The target is a CobQ/CobB/MinD/ParA nucleotide binding domain-containing protein from Actinomycetaceae.

Target sequence: MRVILKVEDQANEVVRVLQLMGHTFEWFGESVPEPGDLLIVEDESGPAGVGPGVNVVRLGVDVVLPGGEAQLMRIIDAGFASGRFATVVFAGVRGGVGTTSALARAAKGLRHESVFVLDLGDDPTLRVALADTRVTLLTWDDVNICEDVVLSRLPRGILAVVGANGCSPPQIAQVAPLVRALRRVGPVLIDTGKWTRQAAQFCAHEDARPVLLGKARTARIQVEVARQRLVDFGLADRAVWLPKNPKLKDLEVACAR

Starting binder sequence: MSLKEYLDEYLPGVDISDLSNYPKQTKRDDDAYLVLLNIPKNGKVLGFEYDKKTKKASISVFDSDWEFLAEQPLSPEDTAYMLETLANL

The predicted pose of the binder on its target:
Amino acid sequence: MRVILKVEDQANEVVRVLQLMGHTFEWFGESVPEPGDLLIVEDESGPAGVGPGVNVVRLGVDVVLPGGEAQLMRIIDAGFASGRFATVVFAGVRGGVGTTSALARAAKGLRHESVFVLDLGDDPTLRVALADTRVTLLTWDDVNICEDVVLSRLPRGILAVVGANGCSPPQIAQVAPLVRALRRVGPVLIDTGKWTRQAAQFCAHEDARPVLLGKARTARIQVEVARQRLVDFGLADRAVWLPKNPKLKDLEVACAR
Amino acid sequence: MSLKEYLDEYLPGVDISDLSNYPKQTKRDDDAYLVLLNIPKNGKVLGFEYDKKTKKASISVFDSDWEFLAEQPLSPEDTAYMLETLANL
Repeated sequence: MRVILKVEDQANEVVRVLQLMGHTFEWFGESVPEPGDLLIVEDESGPAGVGPGVNVVRLGVDVVLPGGEAQLMRIIDAGFASGRFATVVFAGVRGGVGTTSALARAAKGLRHESVFVLDLGDDPTLRVALADTRVTLLTWDDVNICEDVVLSRLPRGILAVVGANGCSPPQIAQVAPLVRALRRVGPVLIDTGKWTRQAAQFCAHEDARPVLLGKARTARIQVEVARQRLVDFGLADRAVWLPKNPKLKDLEVACAR
Repeated sequence: MSLKEYLDEYLPGVDISDLSNYPKQTKRDDDAYLVLLNIPKNGKVLGFEYDKKTKKASISVFDSDWEFLAEQPLSPEDTAYMLETLANL
């Protein structure tokens, strides 16, 4: 989310609030508001032609300055909290623990208008797991050739990016720009197959939530190694552990903001 | 597969008699005893798990990135050796 200011008389008050919060901002006229941006305006003379999805805060209407600085901070914080959907990495402590099935069930059960699924696993079974659902399917080749076209036409429902026959998926670090763009529109669910070091680095760097499978019937040593990796990357408090066949409620909680 | 054969396959150059000399991390609870051995020569990790309820054990090998490579159940004889060598039990 960007904060865009169209203020004159109260500019000093608004800028002081943003500086205290440690947030950057842009001036209206130097930047055009886009969906997901926060636009702060002084009055009812707000800019004509502001598109849908721009969050408008009117000084003197939604918050009064001086005196309402704490309320303005709460509005700005709420905007930042709502400006990004969850990014969730589904991974197993080993192969064959039901990671792809759990992710597919989450994608089908989430109530968001758009849900994005990225298949980075070695075994591209996600297409089969989603076969009974209305899904927009792309390949990694489609995204690599036409990323701008993909981003300009994001569908309602599930968009899944899957491997093509004989094509290796990208490394998880390579999808970070795509994830940043998609998570402004809806939740992003990533199947990494296994809980790798690269998956953990991605979660730490991109503020993503690890969802781990494999506690049931998995050797305790493999679970302990996976737990140690969570600790090493500062992810232990963020991570969610799920059984092989998790309930939809557990999947909804794991994929919540 | 015996413990020696397993080590020869997944940790070549590691002698079974050297296992007590490697840096280790140990975790104990009511149900299990776990040991992770760091193998300095190649950066691999040997895992040992003993289930206190079933009295069964296994070993695992992880690569230098802590990725799982293989797992092998241990015989009762090899289990006793690993408990004595790594746990002083």

Every structure and outcome here is computed, and none comes from a binding measurement.

## Variant 1: F68L

Per the model, binding after F68L moves downward from the starting design, the initial baseline. Phe68, in a binder loop, rests against target Gln222. With leucine there, the binder cannot be placed reliably, so its new contacts are unknown. The smaller, branched side chain may be a poor substitute for the flat ring.

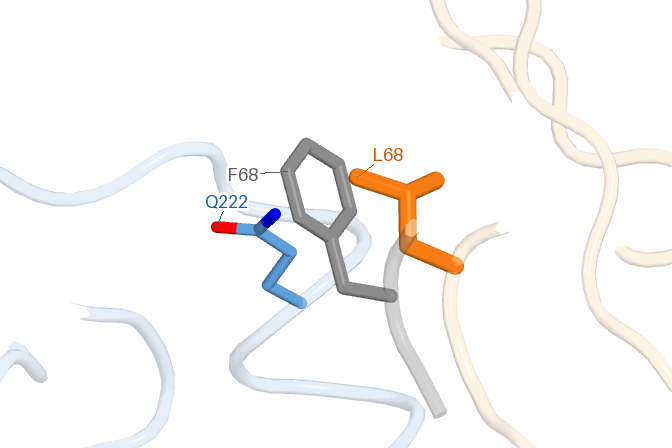
F68L beside target Gln222, with the old side chain in gray, the new one in orange and the target in blue. Only one of the repeated predictions is pictured each time, with dashes for its possible hydrogen bonds; a bond that most other predictions lack is treated as absent in the text.

## Variant 2: S20A+D31Q

If S20A+D31Q is made, binding is likely to be better. Binder position 20, in helix 2, has no consistent target contact as serine or alanine. In a binder loop, Asp31 only grazes target Arg220, while the longer, neutral Gln31 brushes both Arg217 and Arg220. Such faint contacts explain little, and this variant cannot separate the two changes. Both enter the baseline.

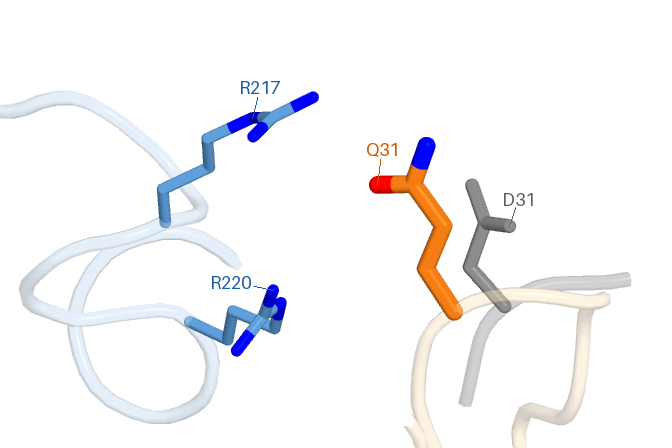
D31Q with target Arg217 and Arg220.

## Variant 3: F68L

With F68L made on the updated baseline, the binder is predicted to bind much worse. The ring that lay against target Gln222 is removed, and again no dependable binding mode emerges. Seeing this on two backgrounds suggests that hydrophobicity alone is not enough at binder position 68.

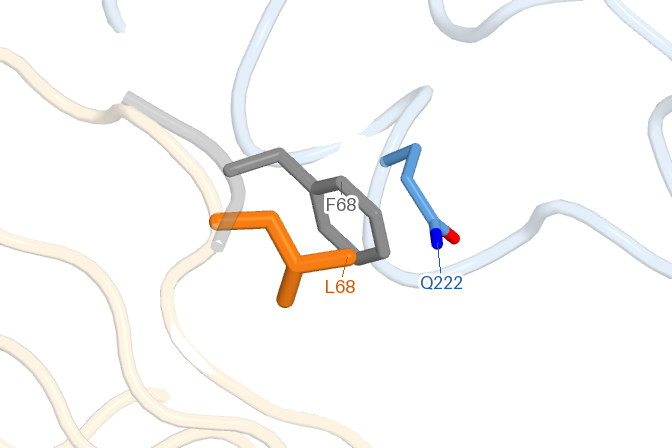
F68L next to target Gln222.

## Variant 4: K27F+L36W+S60D

Modelled binding after K27F+L36W+S60D falls far below the baseline. On the binder's strands, Lys27 forms a salt bridge with target Glu224 while sitting near the like-charged Arg227, Leu36 contacts target Ile221 and Val225, and Ser60 just reaches Ile221.

The variant's placement is too uncertain to read. Phenylalanine cannot keep the salt bridge, tryptophan may crowd the hydrophobic patch, and aspartate brings a charge to its edge. Any of these could contribute, and the baseline stays.

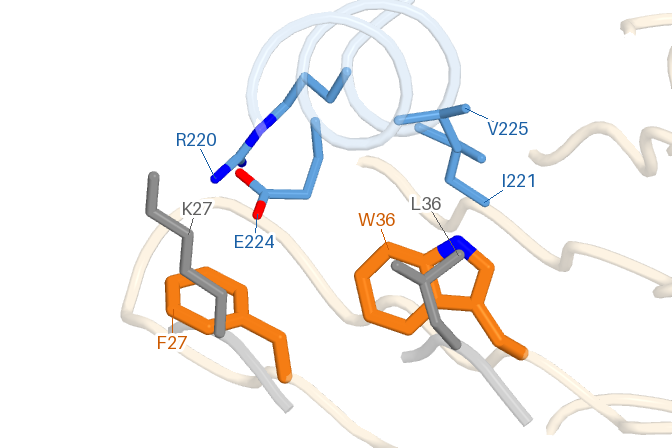
L36W and K27F with target Arg220, Ile221, Glu224 and Val225.

## Variant 5: A32G+S60N+L69I

If A32G+S60N+L69I is made, binding is expected to improve. In binder strand 2, Gly32 keeps only a trace of alanine's contact with target Arg220. In strand 4, Asn60 extends serine's light touch on target Ile221 to Gln222. In strand 5, Ile69 skims target Lys194, where leucine had no lasting contact.

The surroundings also rearrange. Target Arg220 trades its salt bridge with binder Glu49 for one with Asp29, and gains contact with Gln31. Binder Lys27 leaves target Glu224 and Arg227 and ends up near Arg220, another positive charge. Removing the methyl at position 32 may let Arg220 settle differently, but no change is isolated. All three are carried forward.

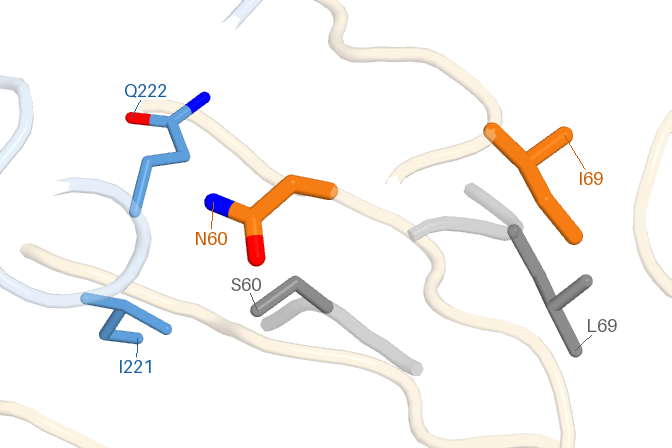
S60N and L69I with target Ile221 and Gln222.

## Variant 6: L34D+E49L

With L34D+E49L, the binder is predicted to bind the target far worse. Leu34, in binder strand 2, lies against target Arg220 and Ile221. Glu49, in strand 3, contacts these and Ala219, and hydrogen bonds to the backbone of Arg220 and Ile221.

The model cannot settle on a position for this variant. A leucine side chain cannot accept backbone hydrogen bonds, and aspartate puts a charge against hydrophobic Ile221. Either mismatch could account for the loss.

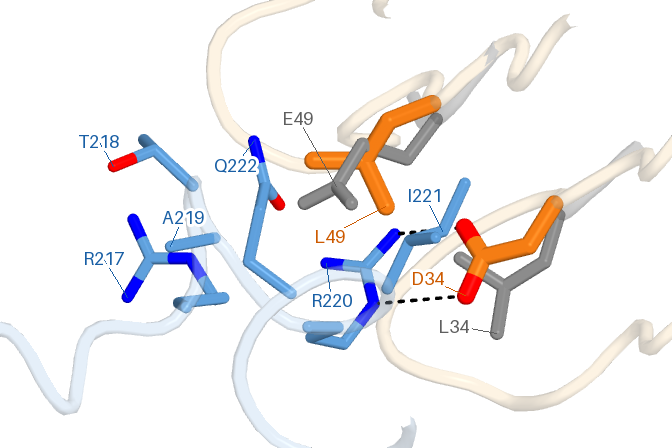
E49L and L34D beside the target stretch from Arg217 to Gln222.

## Variant 7: Q31D

Per the model, Q31D lowers binding relative to the baseline. Binder Gln31 lies along target Arg220, and the restored aspartate gives that up for a salt bridge with target Arg217. An exposed ion pair can be worth little because water competes for both partners, so the contact with Arg220 may be the more useful one. Gln31 stays.

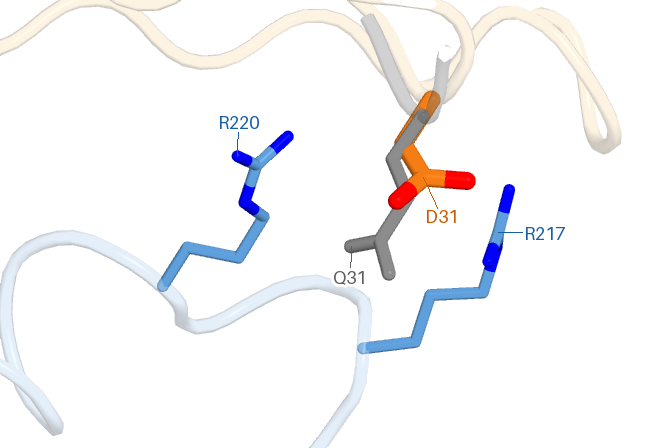
Q31D with target Arg217 and Arg220.

## Variant 8: L34M+E67A+E71T

If L34M+E67A+E71T is made, predicted binding is much poorer. Binder Met34 keeps leucine's contacts with target Arg220 and Ile221. Glu67, in a binder loop, touches target Thr196, hydrogen bonds to the Arg197 backbone and pairs with Arg229. Glu71, in strand 5, forms a salt bridge with target Arg94 and a hydrogen bond with Gln222. Neither Ala67 nor Thr71 holds on to the target.

The binder shifts, and its Glu49 loses the hydrogen bond to the target's Ile221 backbone. New hydrogen bonds, from binder Gln31 to target Arg220 and binder Asp65 to target Gln198, do not appear to compensate. The missing carboxylates are the likeliest cause, though their shares are unresolved here.

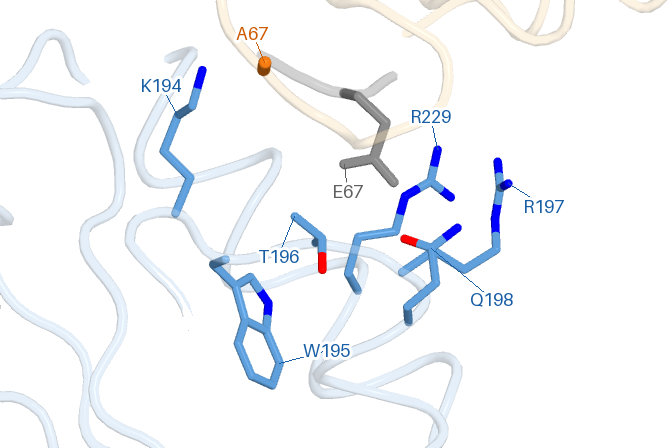
E67A with target residues Lys194 to Gln198 and Arg229.

## Variant 9: Q31K+G32K+F68L

With Q31K+G32K+F68L, the binder is expected to bind much more weakly. Binder Gln31 and, marginally, Gly32 meet target Arg220, while Phe68 in this baseline nestles against target Arg94, Lys194 and Gln222. No trustworthy complex is predicted for the variant. Lysines beside an arginine are probably repelled, but F68L is already damaging alone, so their own cost is unknown.

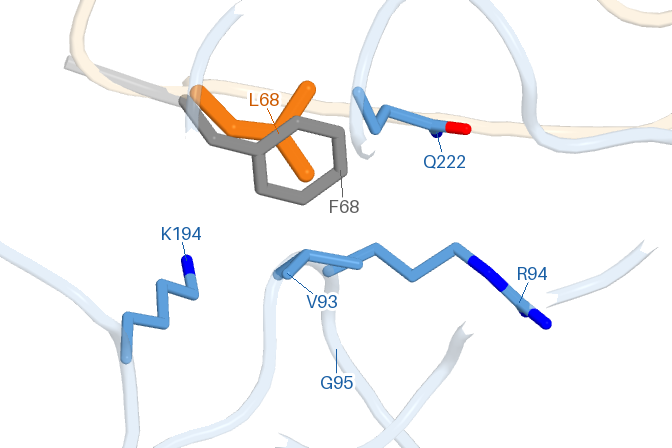
F68L, with the variant laid onto the baseline's pose, among target Val93, Arg94, Gly95, Lys194 and Gln222.

## Variant 10: F68A

Computed binding after F68A drops sharply from the baseline. Alanine leaves only a methyl where the binder's ring met target Arg94, Lys194 and Gln222, and the binder's position becomes uncertain. An aromatic face can lie along long polar side chains and interact favorably with their positive charges, which may be why neither alanine nor leucine replaces it.

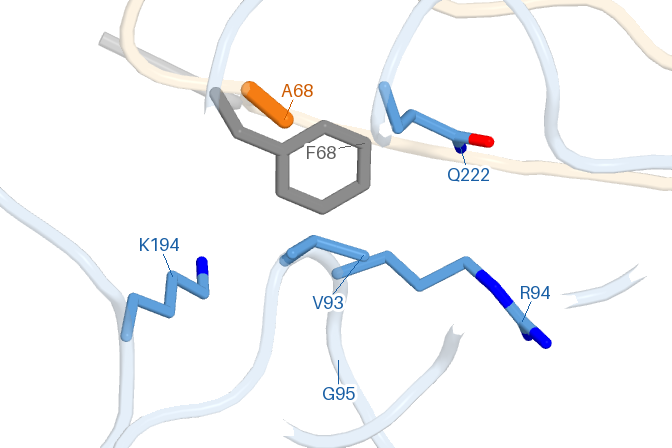
F68A, with the variant laid onto the baseline's pose, among target Val93, Arg94, Gly95, Lys194 and Gln222.

## Variant 11: Q31D+L36E+W66R

If Q31D+L36E+W66R is made, binding is likely to be far poorer. Binder Gln31 contacts target Arg220, and Leu36 contacts target Ile221. Trp66, in a binder loop, covers target Val225 and hydrogen bonds through its own backbone to Arg229.

The prediction gives no clear arrangement for the variant. Q31D is unfavorable by itself. The other changes plausibly add to the damage by placing charges on the Ile221 and Val225 patch, with the new arginine also close to target Arg229.

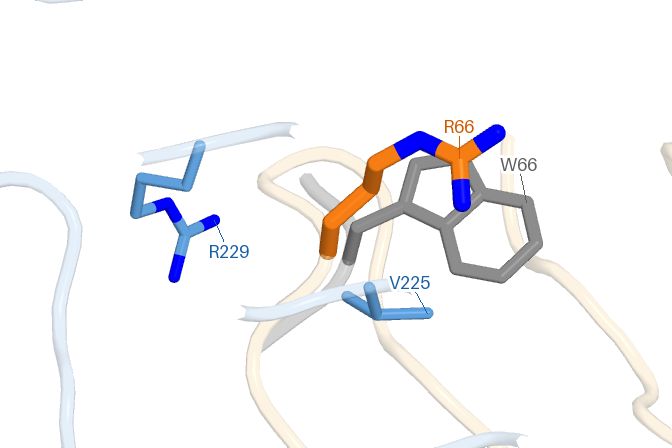
W66R with target Val225 and Arg229.

## Variant 12: E71T

With E71T alone, the binder is predicted to bind far worse. Threonine is short and uncharged, and it keeps neither the salt bridge to target Arg94 nor the hydrogen bond to Gln222. Binder Phe68 also loses touch with target Lys194, so Glu71 may help seat the ring as well. This change could by itself explain a large loss like that of variant 8.

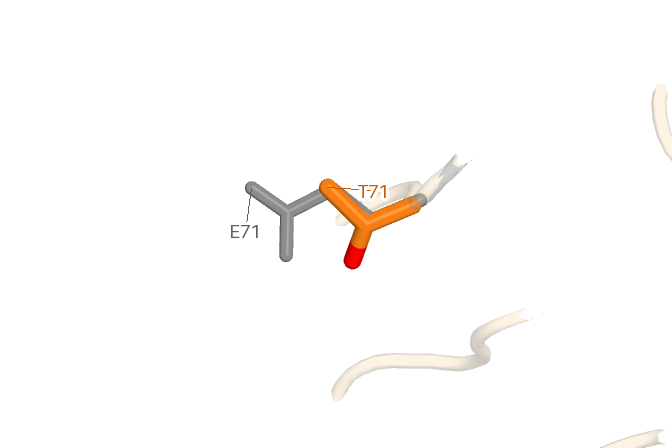
E71T, with the old binder laid onto the new pose and no target residue close enough to be drawn.

## Variant 13: E67D

Per the model, binding after E67D moves far above the baseline. Binder Asp67 does what glutamate did: it touches target Thr196, hydrogen bonds to the Arg197 backbone and forms a salt bridge with Arg229. Binder Asp65 gains contact with target Arg197, while binder Asp51 loses its close packing with target Arg217.

These small differences do not fully explain the size of the gain. Aspartate is one methylene shorter and less flexible, so it may hold the same partners more cheaply and draw the loop closer. E67D joins the baseline.

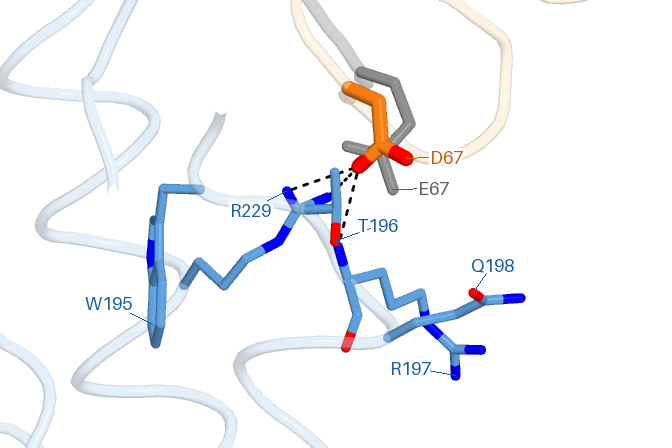
E67D with target Trp195, Thr196, Arg197, Gln198 and Arg229.

## Variant 14: V35F+D67E+F68Q

If V35F+D67E+F68Q is made, modelled binding is much poorer. In binder strand 2, Phe35 loses valine's marginal contact with target Ile221. Glu67 keeps the partners of Asp67. Gln68 hydrogen bonds to target Gln222 but gives up the ring's packing against that residue, Arg94 and Lys194. Binder Asn60 and Phe62 also lose their packing with Gln222.

Losing the ring probably hurts, but D67E undoes a large predicted gain, so the drop cannot be assigned to F68Q.

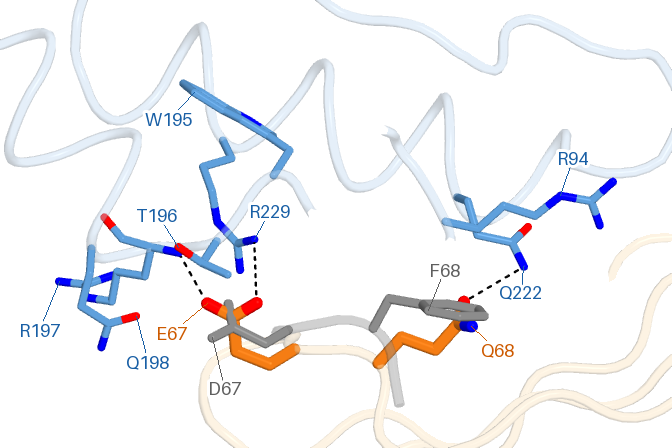
D67E and F68Q with target Arg94, Thr196, Arg197, Gln222 and Arg229.

## Variant 15: D65K

With D65K, the binder is expected to bind worse. Position 65, in a binder loop, keeps its hydrogen bond to target Arg229, which comes from the binder's backbone. Aspartate's contact with target Arg197 disappears. A positive side chain is probably unwelcome near these arginines, and Asp65 is retained.

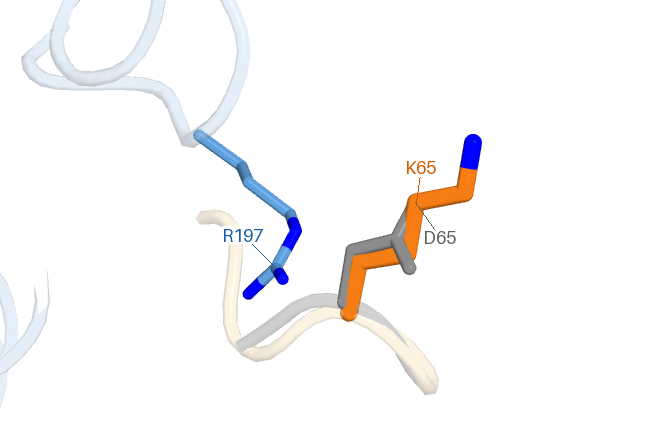
D65K beside target Arg197.

## Variant 16: F62L+F68Y

Predicted binding after F62L+F68Y moves steeply downward from the baseline. Phe62, in binder strand 4, spans target Ile221, Gln222 and Val225, while Phe68 meets target Arg94, Lys194 and Gln222. The variant finds no well-defined place on the target. Leucine may cover too little of the helix, or tyrosine's hydroxyl may not fit, but neither change is tested alone.

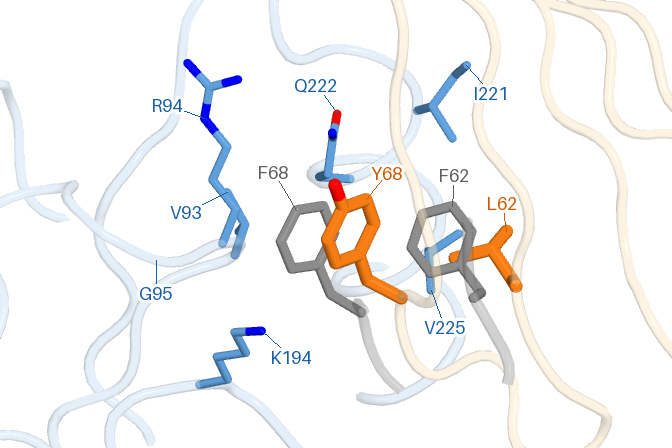
F68Y and F62L with target Arg94, Lys194, Ile221, Gln222 and Val225.

## The resulting design

The best design overall is variant 13, which carries S20A+D31Q+A32G+S60N+E67D+L69I. It is predicted to bind far better than the starting binder, and its interface is modelled with confidence.

Final binder sequence: MSLKEYLDEYLPGVDISDLANYPKQTKRDDQGYLVLLNIPKNGKVLGFEYDKKTKKASINVFDSDWDFIAEQPLSPEDTAYMLETLANL

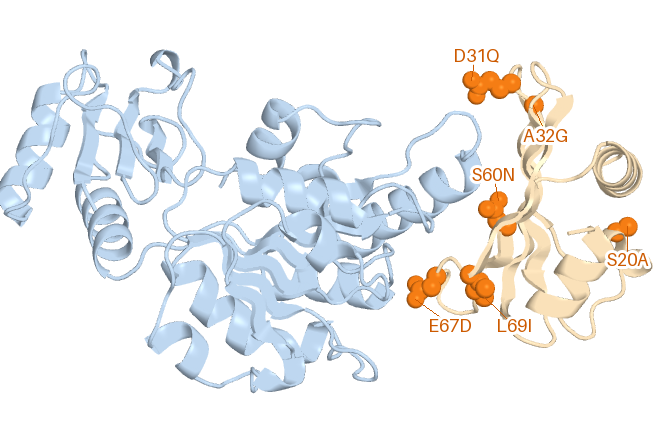
The whole final complex, with the target in pale blue, the binder in pale orange and the side chains that differ from the start as orange spheres.

## What the target wants

The predictions favor a binder with hydrophobic cover for the helical patch at target Ile221 and Val225, ringed by polar groups that suit the surrounding arginines. Binder Leu34, Leu36, Phe62 and Trp66 provide the cover, and Glu49 hydrogen bonds to the target backbone at Arg220 and Ile221. These positions are changed only in combinations, so their individual importance is inferred.

The clearest preferences come from single changes. The model favors phenylalanine at binder position 68, against target Arg94, Lys194 and Gln222, and glutamate at 71, reaching Arg94 and Gln222. At 67 it prefers aspartate to glutamate for bridging the target's Arg197 backbone and Arg229. It also prefers aspartate to lysine at 65, and neutral glutamine to aspartate at 31, beside target Arg220. Gly32, Asn60 and Ile69 are supported only as a set, with Asn60 hydrogen bonding to target Gln222 in the final model.

The predictions argue against shrinking Phe68, removing the carboxylates that anchor the binder, or adding positive charge near the target's arginines. Charges on the hydrophobic patch also look risky. Even on this basic surface, an added salt bridge does not guarantee better predicted binding, and the length and fit of the side chain seem to matter along with its charge.